Researcher: The target is the flagellar basal-body rod protein FlgC, from Pseudomonadota.

Target sequence: MSKPIEGGSTAIAVSGLQAQKKRIQILAENIANANSTARTPGGEPYRRQIPVFKVEPMGGDEGVVLSGVKADPKPFPQAYDPGHPAANAAGYVLLPNVNSLAESLDLKQAMKAYEANLNVLDTQDAMEKATLSILDKK

Starting minibinder: DDLDGLEWSIERDGDGYVFTVLREDEDGDPVEIARARLTIPPDVFFLPAPVRALQREMLEALR

This is the structural model for those sequences.
């Protein structure tokens, strides 16, 4: 494969794409576990995960990357459901600290941002091919 | 610049978003140092220049 003549904008777009893909994965995991209660009385349910990002150097340019995932410290809501396997002695179940509606709206936005980064990559690829075509005609 | 090593998160809150600036403490844990509410979509915060501009503005506002 021939190397790109200008790699800076492509590397930035690829990093944003990878970061948004990881954000999408984390949001989807939160949604999938929005009702994942404990199996034992009074046990802790699934805890929401928060993606954390940073800017880091990438071959002479900068890019956005996922730096880590942090557990959401918000307390677990409680629901009265004494027949539930996870109900404590008072009849309350700890629920995941995930708001399914908010996570779903955030996921939709993350998917739109992912598509925007894909469009940048498509433009860069077309420009790279056009540049290589000009150089070949010399 | 003087923003090297800063981190961020972005979360939906109502009809907008909360942008949180984080810095690792001595144990390596990200600790919130600033936050701002935004009404714009977070797409631009997956490009380095807009992120650094916002981080700078937020930190300057704290001083």
């Amino acid at each position: 494969m021939s190397k790109p003549i200008e790699g800076g904008s492509t590397a930035i777009a690829v990093s944003g794409l990878q970061a948004q893909k990881k954000r999408i994965q984390i949001l989807a995991e939160n949604i999938a576990n929005a009702n994942s209660t404990a199996r034992t009385p009074g046990g802790e349910p699934y805890r929401r995960q928060i993606p954390v990002f940073k800017v880091e150097p990438m071959g002479g340019d900068e890019g956005v990357v996922l730096s880590g995932v942090k557990a959401d410290p918000k307390p677990f809501p409680q629901a009265y459901d004494p027949g539930h396997p996870a109900a404590n002695a008072a009849g309350y179940v700890l629920l995941p600290n995930v708001n399914s509606l908010a996570e779903s709206l955030d996921l939709k936005q993350a998917m739109k941002a992912y598509e925007a980064n894909l469009n940048v990559l498509d433009t860069q690829d077309a420009m790279e091919k056009a540049t290589l075509s000009i150089l070949d005609k010399k | 610049d003087d923003l090297d090593g800063l981190e961020w998160s972005i979360e939906r809150d109502g009809d907008g978003y909360v942008f949180t600036v984080l810095r690792e403490d001595e144990d390596g844990d990200p600790v919130e140092i600033a936050r701002a509410r935004l009404t714009i979509p977070p797409d631009v915060f997956f490009l380095p220049a807009p992120v650094r501009a916002l981080q700078r503005e937020m930190l300057e506002a704290l001083r």

Every structure and every effect on binding discussed here is predicted by computation, not measured.

The first trial is I10R, in the binder's first strand, where I10 only grazes target R23. What happens?

Modeller: It underperforms the starting design by a wide margin in silico. No reliable pose emerges, so contacts cannot explain the result, though an arginine near target R23 might suffer charge repulsion.

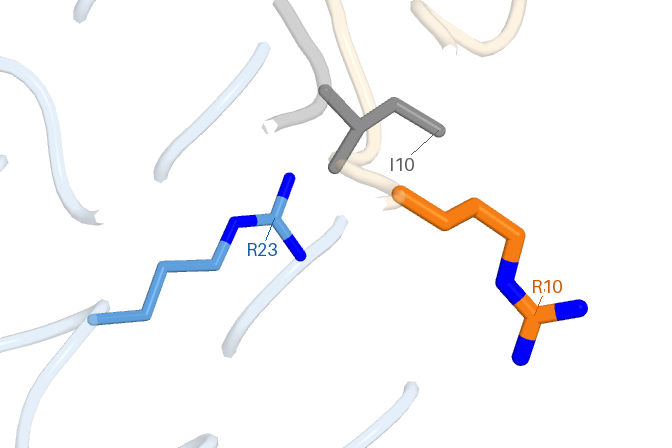
I10R laid onto the earlier pose near target R23, with the old side chain gray, the new one orange and target residues blue. Here and below, any dashes link polar atoms that lie close in one sampled model; the description keeps to bonds found in a majority of the models.

Researcher: In the same strand, binder E7 rests against target V52 and hydrogen-bonds to target S67. How does E7A fare?

Modeller: It also underperforms badly, and its placement on the target is uncertain. Alanine may be too small to cover target V52.

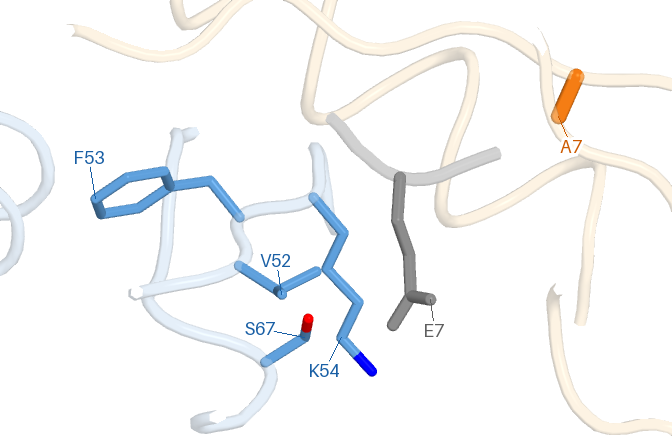
E7A laid onto the earlier pose, with target V52, F53, K54 and S67.

Researcher: Binder E11 forms a salt bridge with target R48, touches target I50 and lies near the like charge of target D72. What about E11R?

Modeller: The charge reversal heavily underperforms, leaving no dependable pose. Arginine could in principle suit target D72, but turning the attraction to target R48 into repulsion probably costs more.

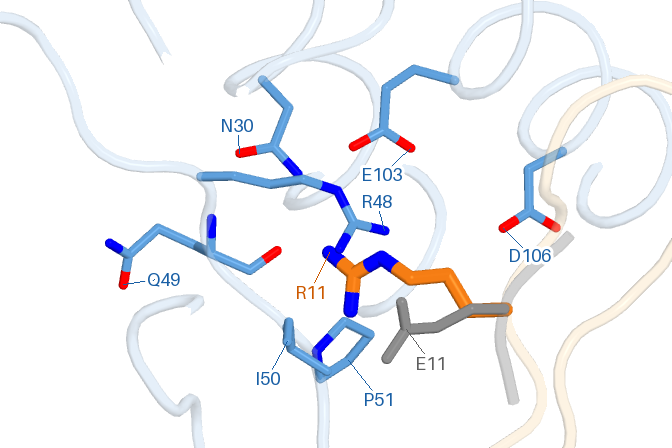
E11R laid onto the earlier pose, with target residues including R48 and I50.

Researcher: Y17W changes the binder's second strand, where the tyrosine leans on target Q109.

Modeller: It performs about level with the starting design, which remains the template for further mutations. Tryptophan still meets target Q109, so either large aromatic ring seems to serve.

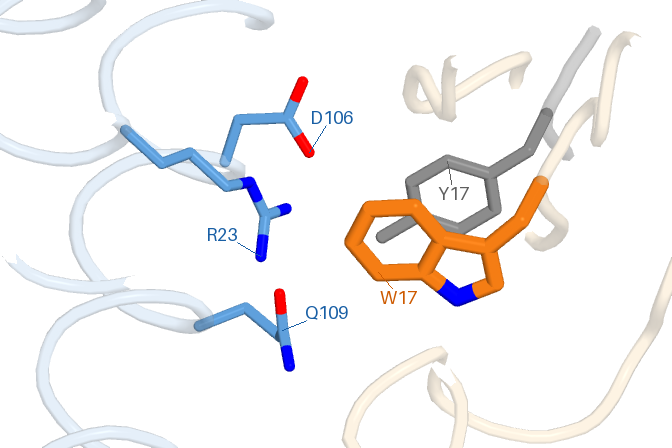
Y17W with target R23, D106 and Q109.

Researcher: F46, in the binder's first helix, nestles among target A19, Q20, R23 and F53. What does F46I do?

Modeller: In silico it greatly underperforms, and no trustworthy pose is found. Isoleucine is hydrophobic too, but its short, branched shape presumably cannot span the target's helix and strand as the flat ring does.

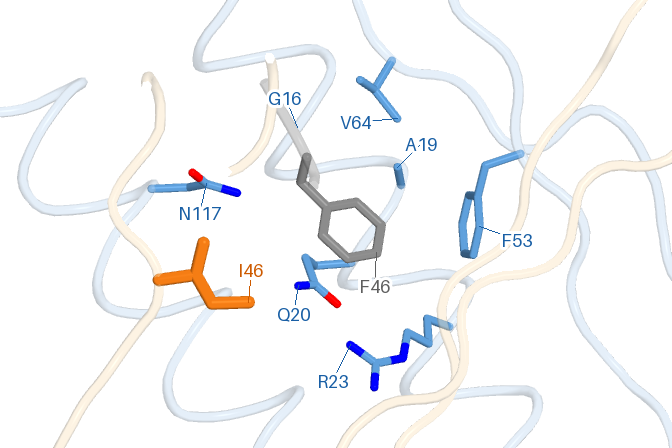
F46I laid onto the earlier pose, with target residues including A19, Q20, R23 and F53.

Researcher: Binder W8, in the first strand, makes a backbone-to-backbone hydrogen bond with target F53 and contacts target F53, K54, V55 and V64. And W8Y?

Modeller: This mutation outperforms the template and is carried forward. Tyrosine keeps the backbone bond and the packing against target F53 and K54, while giving up V55 and V64. Elsewhere, binder I10 settles against target R23, binder R52 bonds to the backbone of target V55, and binder D43 leaves target A113. The smaller ring may let the paired strands sit more comfortably.

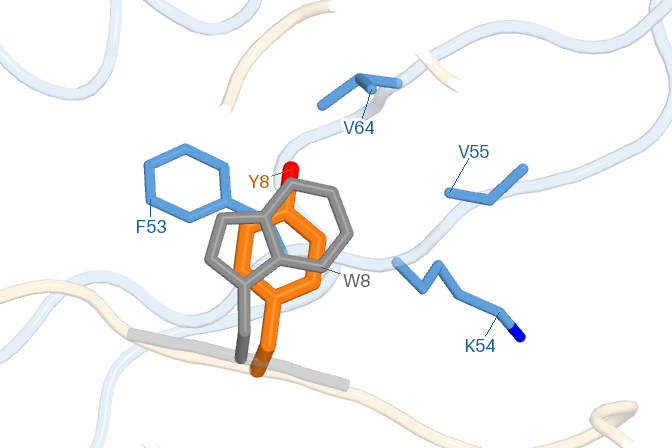
W8Y with target F53, K54, V55 and V64.

Researcher: In this template, binder F46 touches target A19, Q20 and F53. What comes of F46T?

Modeller: It underperforms by a long way. Threonine touches target Q20 and hydrogen-bonds to target N117, but loses A19 and F53. The contacts just gained by binder I10 and R52 also go, although binder E11 and D43 pick up packing. A small polar group appears to be a poor exchange for the ring.

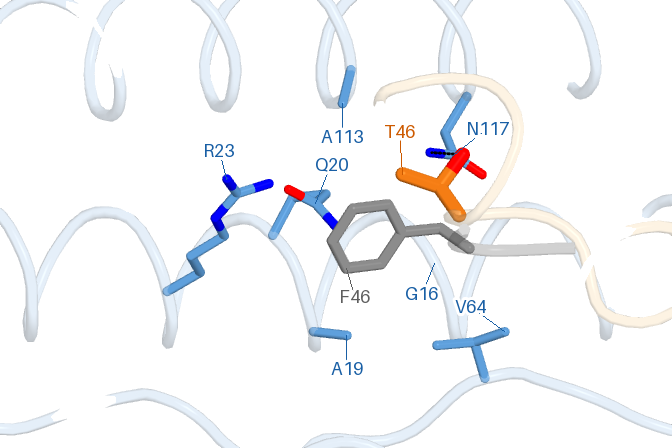
F46T with target residues including A19, Q20 and N117.

Researcher: R12, in the binder's first strand, lies along L105 and D106 on a target helix. How does R12V compare?

Modeller: Valine underperforms the template. It retains target D106 but no longer reaches L105, and binder R52 loses its bond to the target backbone. Arginine's length probably matters here, since its hydrocarbon stem can pack against a leucine.

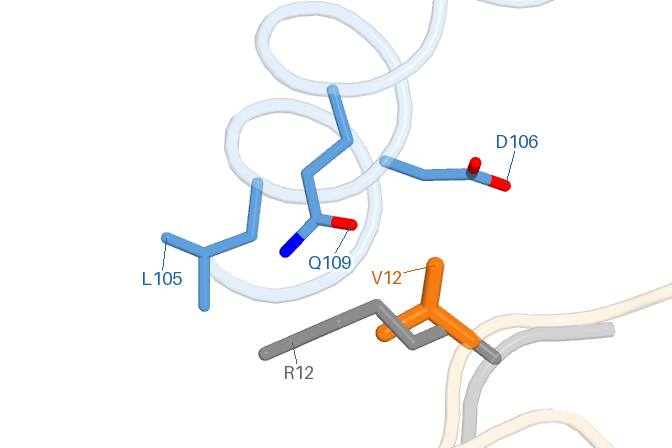
R12V with target L105, D106 and Q109.

Researcher: Binder Y17 now hydrogen-bonds to target D106 and Q109. What is predicted for Y17H?

Modeller: It underperforms severely. Histidine holds no lasting contact with the target, the binder shifts, and binder I10, R12 and R52 lose interactions. Since tryptophan is tolerated in the starting design, the likely problem is histidine's shorter reach.

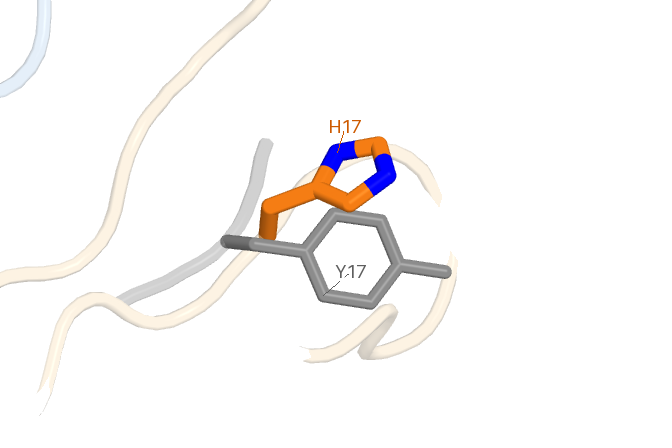
Y17H, with the old binder laid onto the new pose.

Researcher: What about I10V, with binder I10 currently resting on target R23?

Modeller: The variant falls far below the template in silico. Valine finds no steady partner, the pose moves, and binder P48 comes away from target V55. Isoleucine's extra carbon may help hold the binder in position.

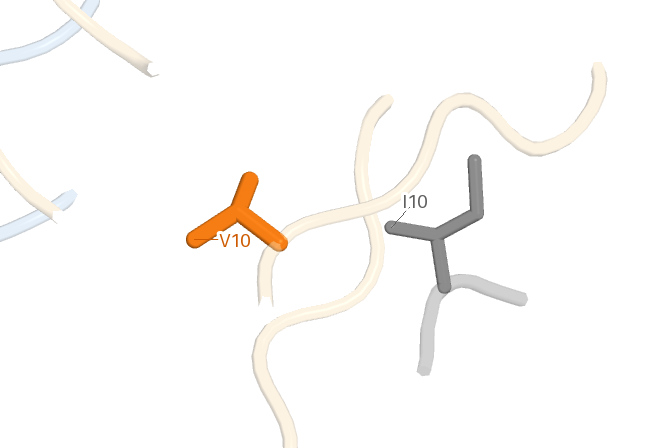
I10V, with the old binder laid onto the new pose.

Researcher: F46S puts serine where the binder's ring meets target A19, Q20 and F53.

Modeller: That strongly underperforms. Like threonine, serine touches target Q20 and bonds to target N117. The pose shifts, with some contacts gained and others lost, and the gains apparently cannot make up for leaving target A19 and F53 without the ring.

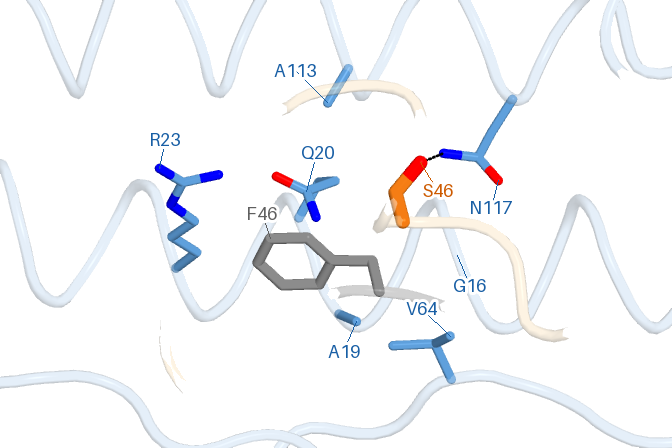
F46S with target residues including A19, Q20 and N117.

Researcher: And F46D, replacing the same ring with aspartate?

Modeller: Again the mutation underperforms by a large margin. Aspartate only hydrogen-bonds to target Q20. Binder E11 and P48 gain contacts, while binder I10, R12 and R52 lose some. The missing ring is the probable cause, perhaps compounded by putting a charge in a partly nonpolar site.

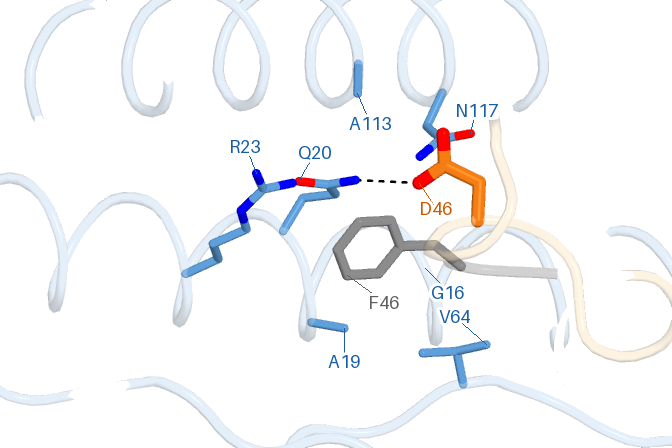
F46D with target residues including A19, Q20 and R23.

Researcher: The neighbouring binder loop residue, L47, just brushes target V64. How does L47V do?

Modeller: It underperforms the template. Valine skims target I12 and V64, and binder E11, D43 and P48 actually gain packing, so the contacts do not account for the decline.

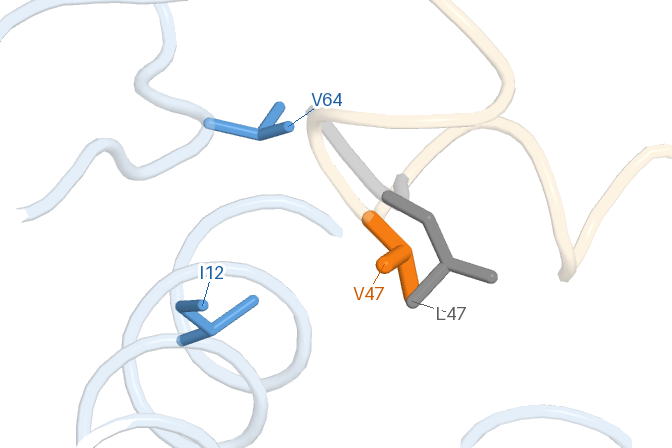
L47V with target I12 and V64.

Researcher: Binder Y8 pairs with the backbone of target F53 and lies against target F53 and K54. What follows from Y8L?

Modeller: Leucine underperforms sharply, with no credible pose. It has the same backbone groups to offer, so the side chain is the likely cause. Tryptophan and tyrosine both support the pairing, which suggests a need for a broad aromatic face.

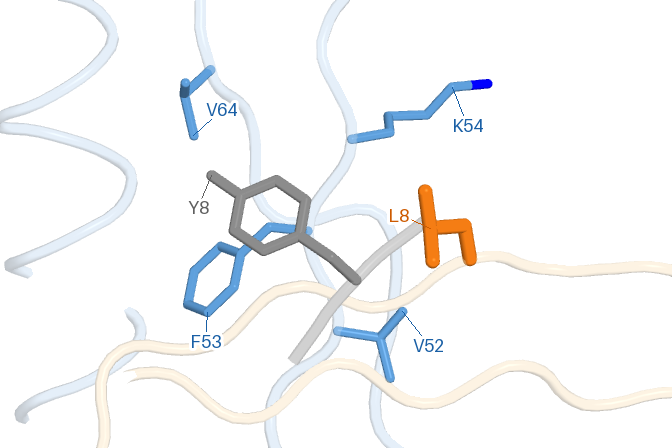
Y8L laid onto the earlier pose, with target V52, F53, K54 and V64.

Researcher: L22, in the binder's second strand, contacts target V52. What does L22P give?

Modeller: In silico, it underperforms. Proline has no stable target contact, and the binder moves. Binder E7 gains a salt bridge with target K70, but binder P30 loses its contact there, and binder D4 approaches the like charge of target E62. Proline lacks a backbone amide hydrogen and may distort the strand.

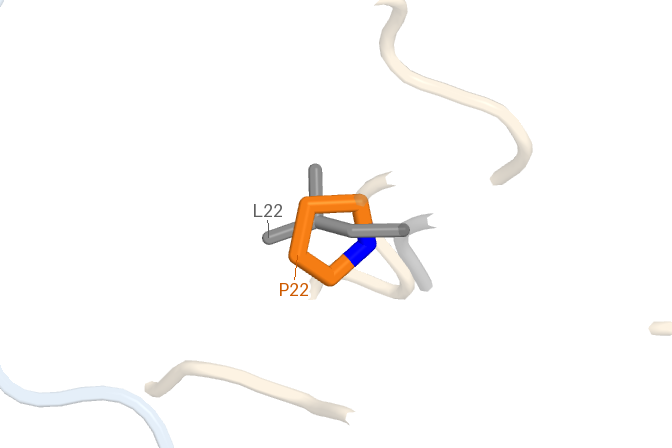
L22P, with the old binder laid onto the new pose.

Researcher: E7L replaces the binder glutamate that touches target V52 and hydrogen-bonds to target S67. What is the result?

Modeller: It outperforms the template, so E7L joins W8Y from here on. Leucine gives up the hydrogen bond and lies across target V52 and K54. Binder E11, R12 and Y17 gain packing with target I50, A102 and D106 respectively, while binder I10, L22 and R52 lose interactions. Taken with E7A, this suggests that enough bulk to cover the target strand matters more than the bond to target S67.

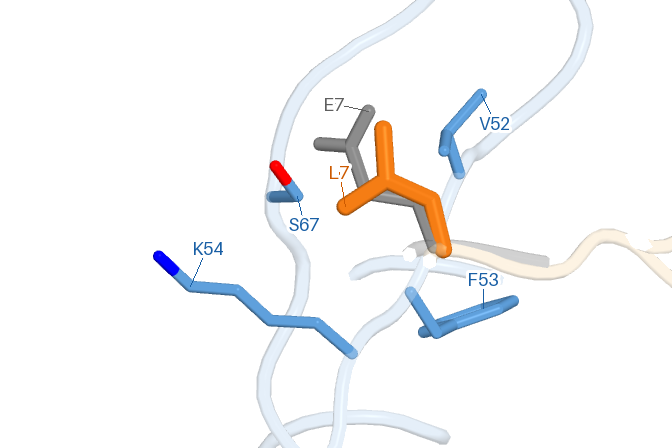
E7L with target V52, F53, K54 and S67.

Researcher: Binder R12 now stretches over target A102 and L105. How about R12A?

Modeller: It drastically underperforms the new template and cannot be placed with confidence. That fits the reading from R12V, as alanine offers even less reach toward the target helix.

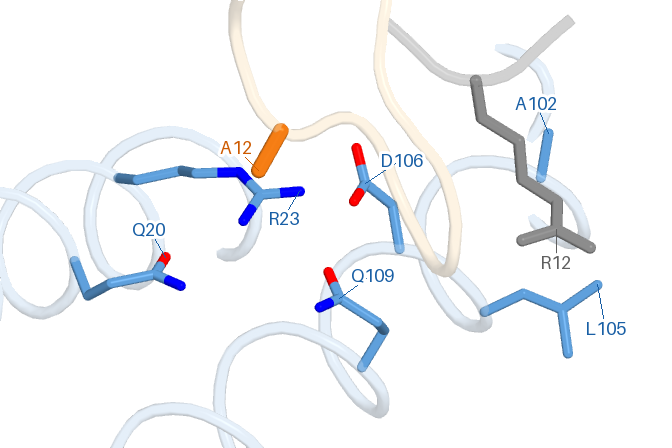
R12A laid onto the earlier pose, with target residues including A102, L105 and D106.

Researcher: Binder I10 has no persistent target contact in this template. What does I10V do here?

Modeller: It greatly underperforms in this setting too. Valine likewise lacks a steady contact, but the pose shifts, separating binder R12 from target A102 and L105 and removing binder Y17's packing against target D106. Isoleucine may act indirectly, by supporting the binder's own shape.

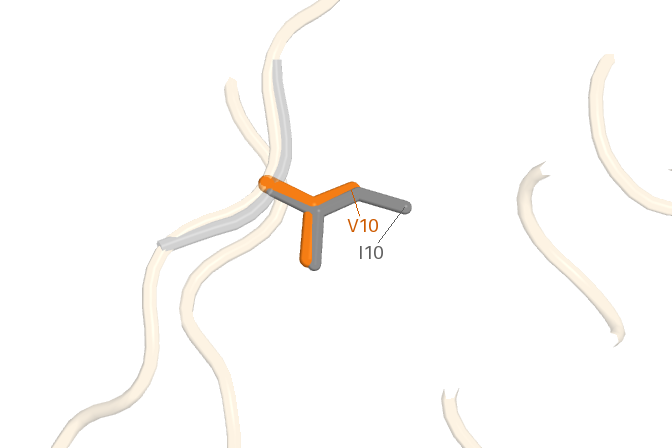
I10V in the template carrying E7L, with the old binder laid onto the new pose.

Researcher: F45, in the binder's first helix, makes only glancing contact with target V64. And F45L?

Modeller: The prediction is essentially unchanged, and the template keeps F45. Leucine grazes target V64 just as lightly, so this ring seems to contribute little.

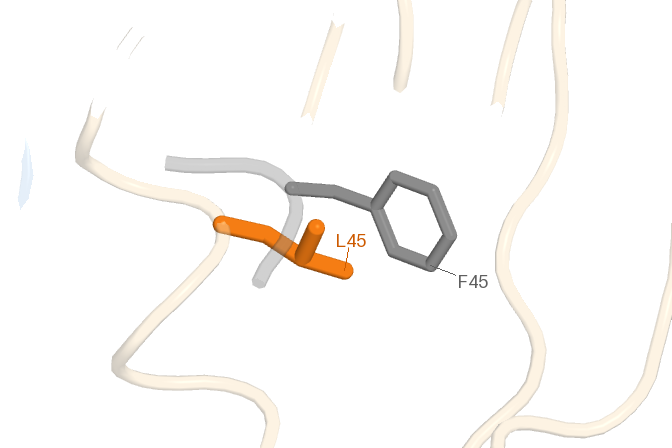
Close-up of F45L.

Researcher: Which design is best overall?

Modeller: The one carrying E7L and W8Y. It far outperforms the starting design in silico, and its interface is predicted with confidence.

Final sequence: DDLDGLLYSIERDGDGYVFTVLREDEDGDPVEIARARLTIPPDVFFLPAPVRALQREMLEALR

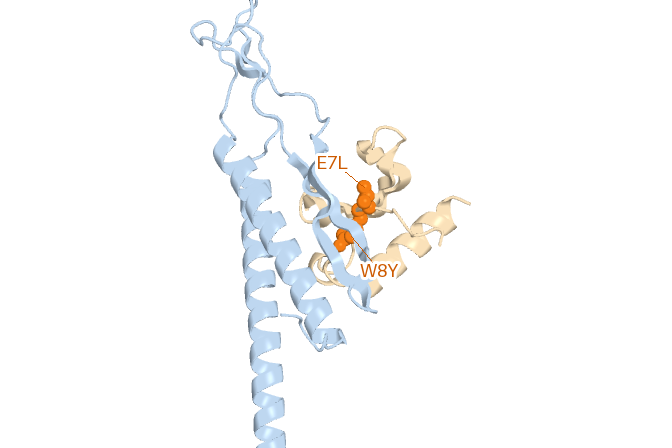
The whole final complex, with the target pale blue, the binder pale orange and the E7L and W8Y side chains as orange spheres.

Researcher: What does this target want from a binder?

Modeller: The predictions favor a binder strand that pairs with the backbone of target F53. It should carry an aromatic residue at position 8, preferably tyrosine, and a sizeable nonpolar one such as leucine at 7, covering target V52 and K54. Phenylalanine at binder position 46 fits among target A19, Q20, R23 and F53, and no replacement tried comes close.

They also favor an acidic residue at binder position 11 facing target R48, a long side chain at 12 reaching target A102 and L105, and a large aromatic at 17 near target D106. Binder I10 and L47 are worth keeping despite their sparse contacts. Binder P48, V51 and R52 gather around target V55, with R52 forming a salt bridge to target E62, though no trial tests them.

For predicted binding, avoid shrinking binder positions 10, 12 or 17, alanine at 7, a positive charge at 10 or 11, proline at 22, and losing the ring at 8 or 46, even in exchange for a hydrogen bond.